Q: The target is the RRM domain of Binding partner of ACD11 1, from Arabidopsis thaliana.

Target sequence: RSVKVGNLSSGATEHDIKEFFSFSGEVESIDIQSNEHSAYVTFKETQGAETAVLLSGASIADQSVIIELAPN

Starting antibody Fv, numbered sequentially along each chain: VH: EVQLVQSGAEVKKPGESLKISCKGSGYDFTSSPLGWVRQMPGKGLEWMGYIFPKFKLIRYSEKFKVQVTISADKSISTAYLQWSSLKASDTAMYYCARLLFGGDVRQILDVWGQGTLVTVSS VL: DIVMTQTPLSLSVTPGQPASISCRSSQSLNSPYSDGVLHWYLQKPGQSPQLLIYEVSNRYSGVPDRFSGSGSGTDFTLKISRVEAEDVGVYYCMQALGETLTFGQGTKVEIK

Backbone model:
Amino acid sequence: RSVKVGNLSSGATEHDIKEFFSFSGEVESIDIQSNEHSAYVTFKETQGAETAVLLSGASIADQSVIIELAPN
Amino acid sequence: EVQLVQSGAEVKKPGESLKISCKGSGYDFTSSPLGWVRQMPGKGLEWMGYIFPKFKLIRYSEKFKVQVTISADKSISTAYLQWSSLKASDTAMYYCARLLFGGDVRQILDVWGQGTLVTVSS
Amino acid sequence: DIVMTQTPLSLSVTPGQPASISCRSSQSLNSPYSDGVLHWYLQKPGQSPQLLIYEVSNRYSGVPDRFSGSGSGTDFTLKISRVEAEDVGVYYCMQALGETLTFGQGTKVEIK
């Protein structure tokens, strides 16, 4: 139950990402892809990923991000 | 007690601008989205979109995306719905409503404002 | 957009009799953690809408137990076991599964 966070600020830390996504549900893991300006966030429950997608366009570290369900 | 209080009725001519307001009290204004619903005379309810101040997120229904601007001023717990150039077809009652969003309940409109009647006629 | 279709659009009921309102969606509203992402609102004459039932069958605070909701997938029903004068108004179903919320057309309930 993962999402991909695109357009991620280079200044965004793992703490920033975890704090943001805690609104959606309990975060299991975060995998930051610095050279792609993205991260993968995995939730303990599917509901967390589904709620997170609804926040696409929100700001993390003062930069608007794109949130999508992670591809298989 | 959670309340949403809207600005008063407006009578306008086509081409004029307008900004109506919705002030929230009794809750953390920034922690819940606030949405707008249109009801044309004699018609049903239409979702327009919302603003979620905590996340600086504004989401519009496709029908309204270019017709209105949704905004907020967090310092006075107030959301706004704005037209740059009104049309007669904008004549309607406009409601604001608090959207409960997140893990507890999936997108319910639990508290509603009293409505703002906007009349646009030549 | 998910289209919500209500039937009937108008209902005239003798006081004390039951009423039933149907709501159909163009797509399944199923959710892993509820009977569906489908809510019901009532707009009494001259008033703002108010929440009655959320996620198919859960009565909102202060809603009398004569109101009940049921259904799943694409077919949902609101029932009023004994209609009272204060129940007059327009009833709307609303789906909240997607990013865009959509309402049914409304069902006007009147006392005859």

A: Every structure and binding outcome here is a computational prediction, and none comes from an experiment.

Q: What does VH F55H+K56I+R59S+G102A do?

A: It ranks lower than the starting design. In the original CDR-H2, VH F55 rests against target F20, F23 and L55, VH K56 forms a salt bridge with target D62, and VH R59 hydrogen-bonds to the backbone of target L54 and S56. VH G102, in CDR-H3, only grazes the surface. The variant has no reliable pose, so lost hydrophobic and polar contacts are a plausible but unconfirmed cause.

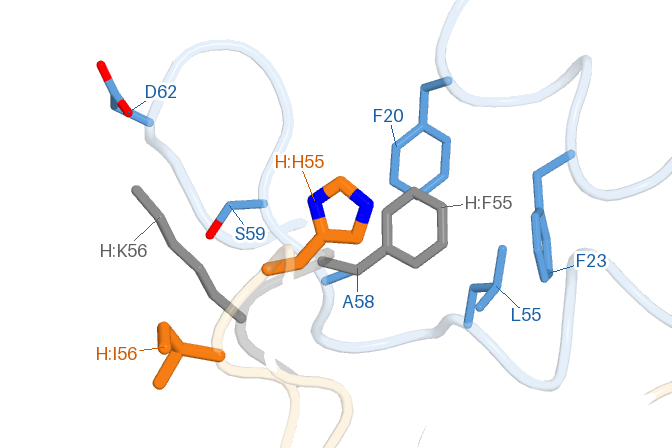
VH F55H+K56I laid onto the earlier pose near target F20, F23 and D62, with old side chains gray, new ones orange and target residues blue. The close-ups each come from a single predicted structure, whose polar contacts are dashed; a bond that most other predictions lack is treated as absent in the text.

Q: How about VH Y50M+F52Y+G103L with VL E99V?

A: By the model, this is less likely to bind than the start. There, VH F52 lies against target F23 and L55, a greasy patch that may not welcome tyrosine's hydroxyl. VH Y50 brushes target L54, the VH G103 backbone hydrogen-bonds to target Q47, and VL E99 has no stable partner. The new contacts are too uncertain to describe.

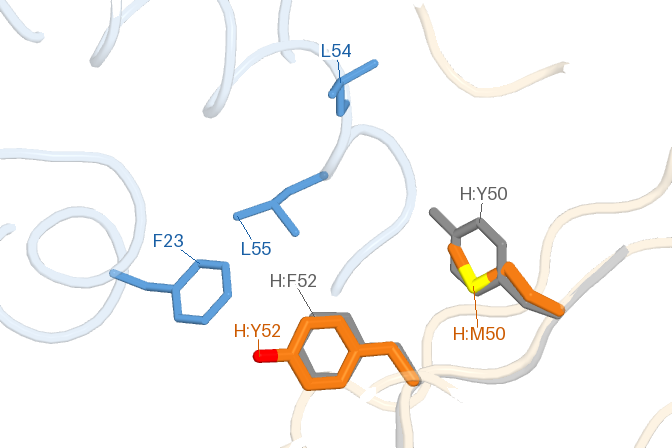
VH F52Y+Y50M laid onto the earlier pose beside target F23, L54 and L55.

Q: And VH F101Y+G103F+R106H, all in CDR-H3?

A: The variant ranks below the start. VH F101 originally covers target L54 and L55, while VH R106 skims target E50 and L54. A hydroxyl beside those leucines, or a ring replacing VH G103, could fit poorly, but without a dependable pose neither can be singled out.

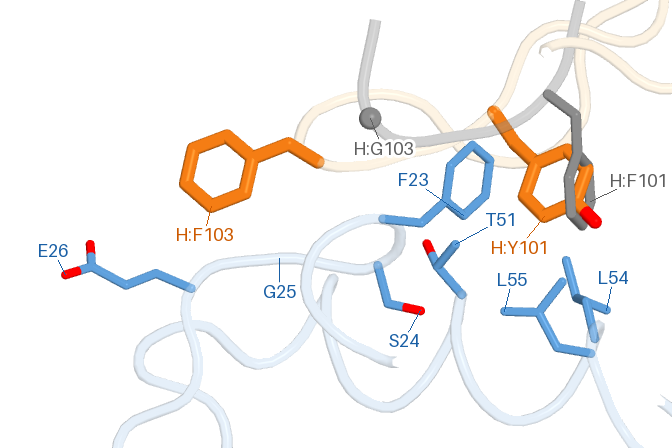
VH F101Y+G103F with target F23, S24, T51, L54 and L55.

Q: What happens with VH L57F+F101Q+G103A and VL Y33W?

A: Predicted binding is less likely than for the start. Beforehand, VH L57 meets target L55 and G57, and VL Y33 in CDR-L1 leans on target Q47. Polar glutamine at VH 101 may suit the target's leucines less well than phenylalanine, though the model cannot place this variant with confidence.

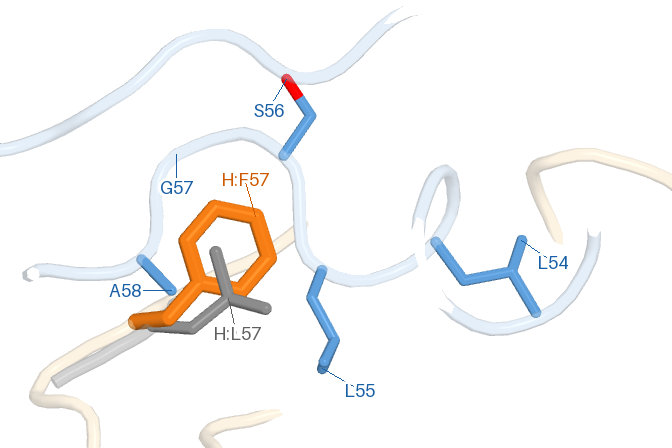
VH L57F laid onto the earlier pose along target L54 to A58.

Q: What about VH K56S+G103H?

A: It ranks about level with the start, which remains the current lead. VH S56 gives up the salt bridge to target D62 and just brushes target S59. VH H103 keeps the backbone hydrogen bond to target Q47 and reaches target G25, while VH F101 gains contact with target T51. The gains may offset the loss.

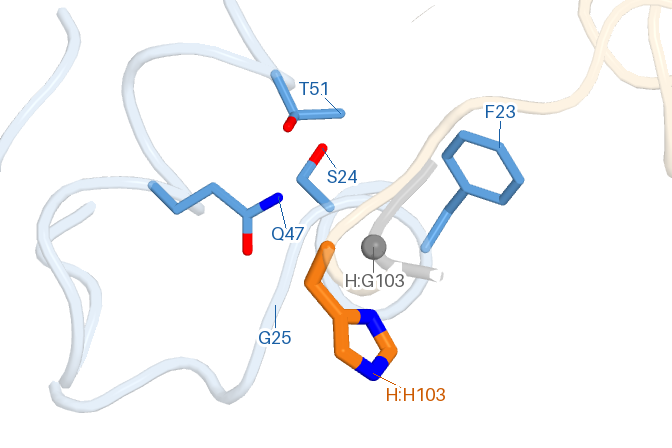
VH G103H near target S24, G25 and Q47.

Q: How does VH Y50D+F52V+L57W, in CDR-H2, fare?

A: It ranks lower. VH F52 and L57 both touch target L55 in the current lead, and this variant shrinks one, enlarges the other and adds a charge at VH 50, near target L54. That could spoil the hydrophobic fit, although no trustworthy pose emerges to show it.

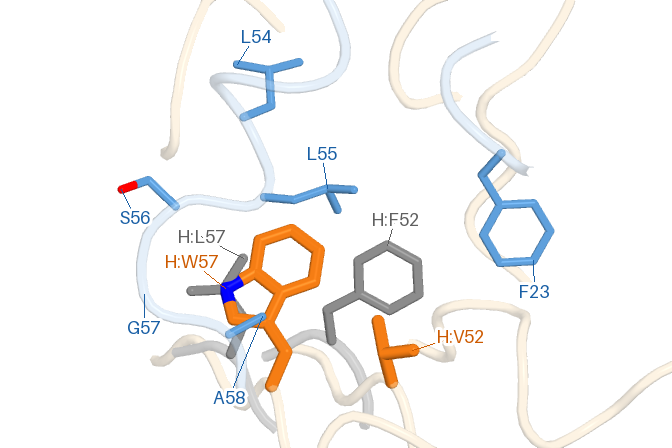
VH L57W+F52V with target F23, L55 and G57.

Q: What comes of VH G103P with VL P32S?

A: This pair ranks higher and becomes the current lead. VH P103 retains the backbone hydrogen bond to target Q47 and adds packing against target S24. Proline restricts the backbone, so it may also steady CDR-H3. VL 32 only grazes target E50 with either side chain, and the two substitutions' effects cannot be separated.

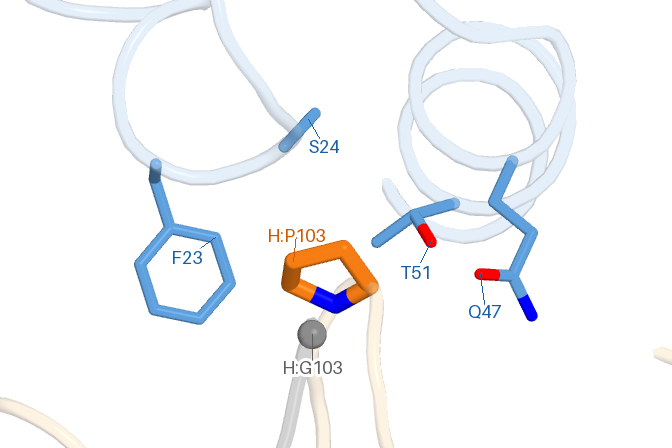
VH G103P among target F23, S24, Q47 and T51.

Q: On that background, what does VH F101I+R106L with VL Y33T+E99L do?

A: The model finds it more likely to bind, and all four substitutions carry forward. In CDR-L3, VL L99 settles against target L54, which the glutamate hardly reached, and VH Q107 gains contact there too. VH 106 shifts its light touch from target Q47 and T51 to T51 and L54. VH I101 keeps target F23 but loses the ring's packing with L54 and L55, while VL 33 moves from target E50 to Q47. Replacing two charged residues with leucines around target L54 plausibly helps bury it.

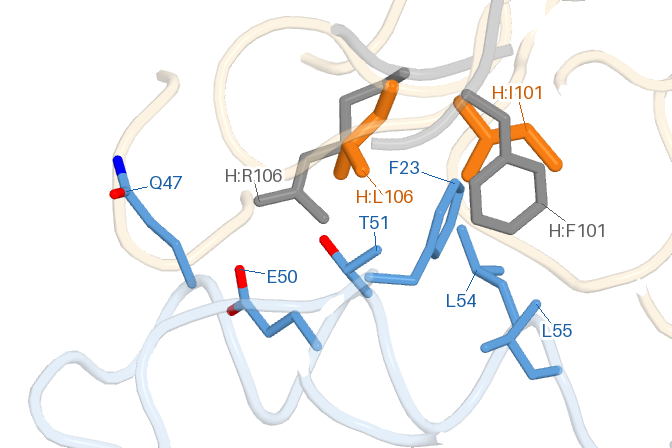
VH F101I+R106L with target F23, T51, L54 and L55.

Q: And VH F52Y+R59N+I101D with VL L97R?

A: That ranks below the current lead. The antibody adopts another pose, with VH Y52 leaving target F23 and L55 for a faint contact with E19, and VH N59 lacking arginine's hydrogen bonds. VH D101 stays against target F23 and hydrogen-bonds to S22, while VL 97 swaps a slight touch on target L54 for a salt bridge with E45. These new polar links apparently fail to repay the losses.

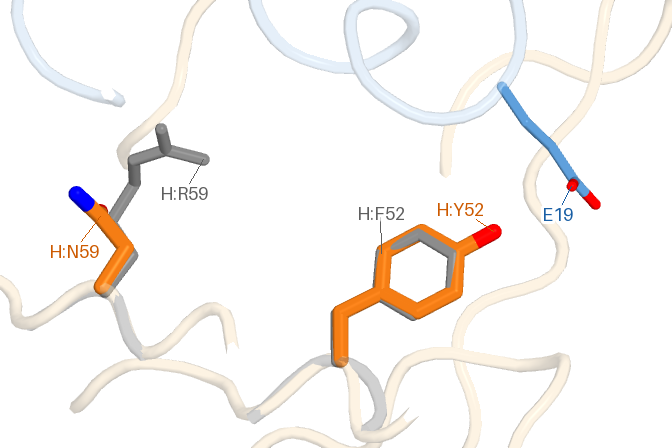
VH F52Y+R59N with target E19, the old binder laid onto the new pose.

Q: Where does VH R59S+G102R with VL S32D land?

A: It ranks far lower. The pose shifts, and none of the new residues holds a steady contact. Gone are the VH R59 hydrogen bonds, the light touch of VH G102 on target T51, and the hold that VL S32 has in the current lead, packing against target T46 and hydrogen-bonding to E50. Aspartate may be repelled by that glutamate, and arginine may be too large for VH 102.

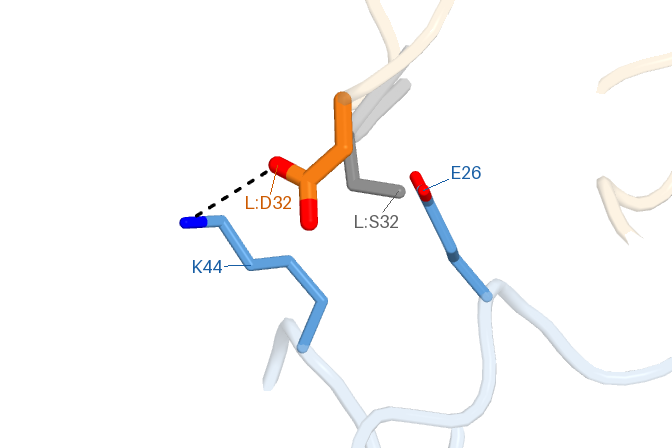
VL S32D with target E26 and K44, the old binder laid onto the new pose.

Q: What about VH P33A+I108L with VL V37L?

A: It ranks higher and takes over as the current lead. These positions, in CDR-H1, CDR-H3 and CDR-L1 respectively, make no lasting target contact before or after. Elsewhere, VH I101 gains packing with target L54, and VH L106 with target E50 and L54. The effect seems indirect, perhaps through how the loops settle.

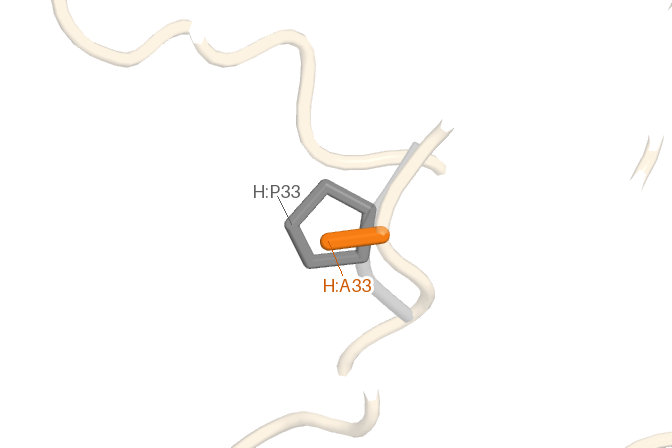
VH P33A, with no target residue near enough to draw.

Q: How does VH I101L with VL L99I compare?

A: The ranking is essentially unchanged, so neither is kept. Both isomers at VH 101 sit against target L54, whereas VL I99 reaches it less well than leucine. VH Y50 gains a hydrogen bond to the target L54 backbone, and VH P103 loses packing with target Q47, which suggests an even trade.

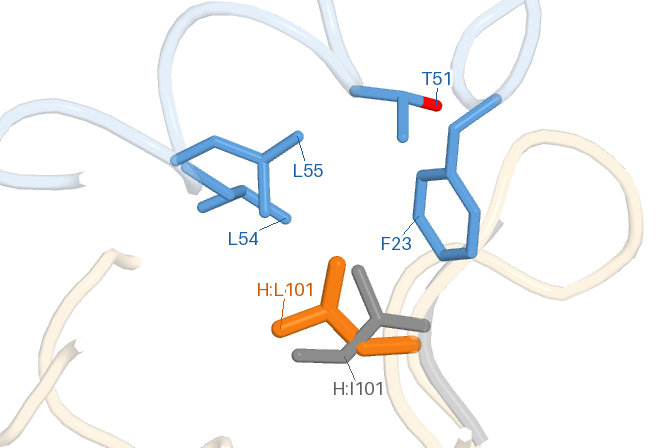
VH I101L beside target F23, T51, L54 and L55.

Q: What is the result of VH R59Q+G102Y+L106Y?

A: Binding is far less likely, by the model. VH Q59 hydrogen-bonds to the backbone of target S56 but no longer L54. VH Y102 loses the backbone hydrogen bond that glycine makes to target T51 in the current lead. VH Y106 preserves contact with target E50 and L54, so the missing bonds are the likelier explanation.

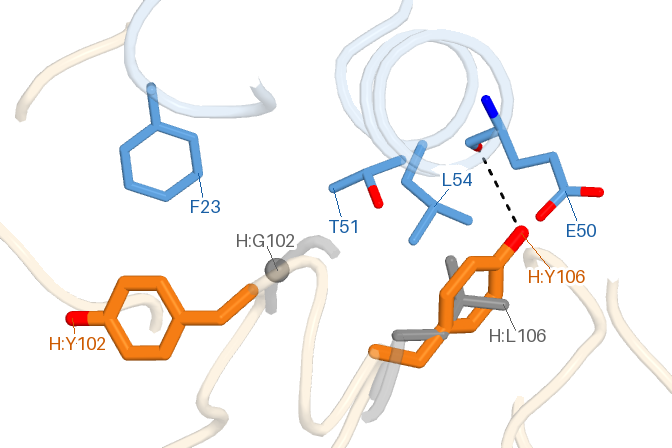
VH L106Y+G102Y with target F23, E50, T51 and L54.

Q: And VH R59K+I101V+G102D+L106V?

A: This variant falls far below the current lead. VH K59 retains the bonds to the target L54 and S56 backbone, and VH V101 still meets target L54. However, VH D102 loses the bond to target T51, and the shorter VH V106 leaves target E50 and scarcely reaches L54. Preserving the bonds at VH 59 does not appear sufficient.

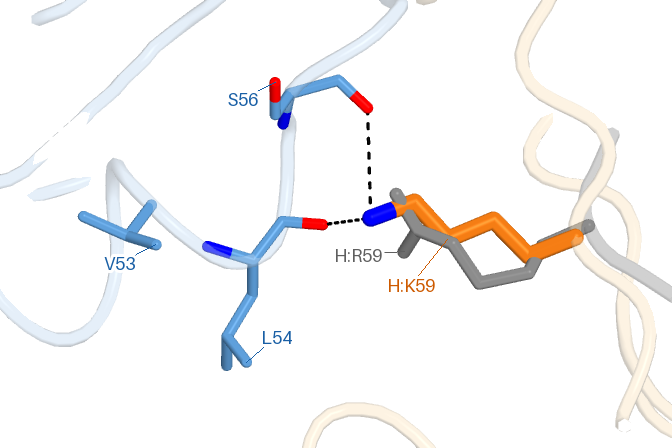
VH R59K near target V53, L54 and S56.

Q: What does VH L57F+R59Q+G102L give?

A: It ranks much lower. VH F57 adds target S56 to leucine's contacts with L55, G57 and A58, but VH Q59 has no stable partner and VH L102 loses the bond to target T51. Nearby, VH F55 loses its packing with target A58 and its backbone bond to S59, and the VH K56 salt bridge breaks. The larger ring may displace CDR-H2, though the other substitutions could contribute.

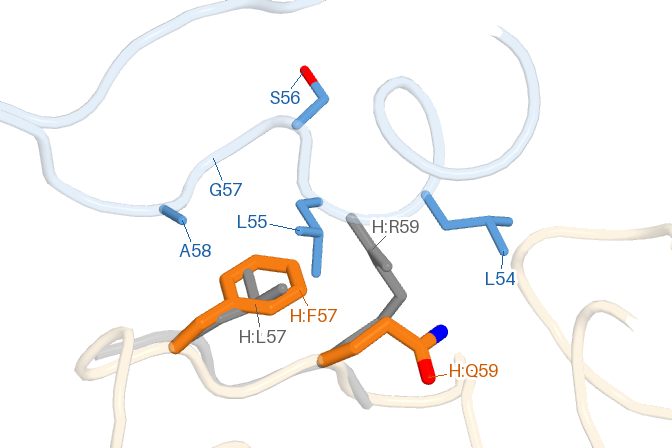
VH L57F+R59Q along target L54 to A58.

Q: Which design ranks highest overall?

A: The one carrying VH P33A+F101I+G103P+R106L+I108L and VL P32S+Y33T+V37L+E99L. It ranks far above the start, with moderate confidence in its predicted interface.

Its sequence: VH: EVQLVQSGAEVKKPGESLKISCKGSGYDFTSSALGWVRQMPGKGLEWMGYIFPKFKLIRYSEKFKVQVTISADKSISTAYLQWSSLKASDTAMYYCARLLIGPDVLQLLDVWGQGTLVTVSS VL: DIVMTQTPLSLSVTPGQPASISCRSSQSLNSSTSDGLLHWYLQKPGQSPQLLIYEVSNRYSGVPDRFSGSGSGTDFTLKISRVEAEDVGVYYCMQALGLTLTFGQGTKVEIK

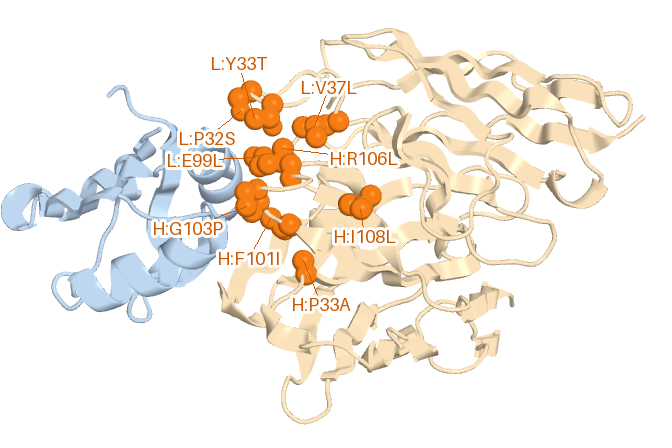
The whole final complex, with the target pale blue, the binder pale orange and side chains that differ from the start as orange spheres.

Q: What does this target want from a binder?

A: The predictions favor hydrophobic cover over target F20, F23, L54 and L55. VH F52, F55 and L57 supply two aromatic rings and an aliphatic chain around target L55. VH I101, VH L106 and VL L99 gather aliphatic chains around target L54, joined by VH Q107, while VH P103 fits against target S24 and Q47.

They also favor polar links around that patch: a long hydrogen-bond donor, VH R59, for the target L54 and S56 backbone, and a small neutral residue, VL S32, for target E50. VH K56 pairs with target D62, although one variant holds its rank without that bridge. Glycine at VH 102 may let the backbone approach target T51.

Every variant replacing VH G102 ranks lower, but each also replaces VH R59, so the cautious choice is to keep both. Replacing VH F52, enlarging VH L57, making VH 101 polar and putting an acid at VL 32 also look unfavorable, though each appears only alongside other substitutions.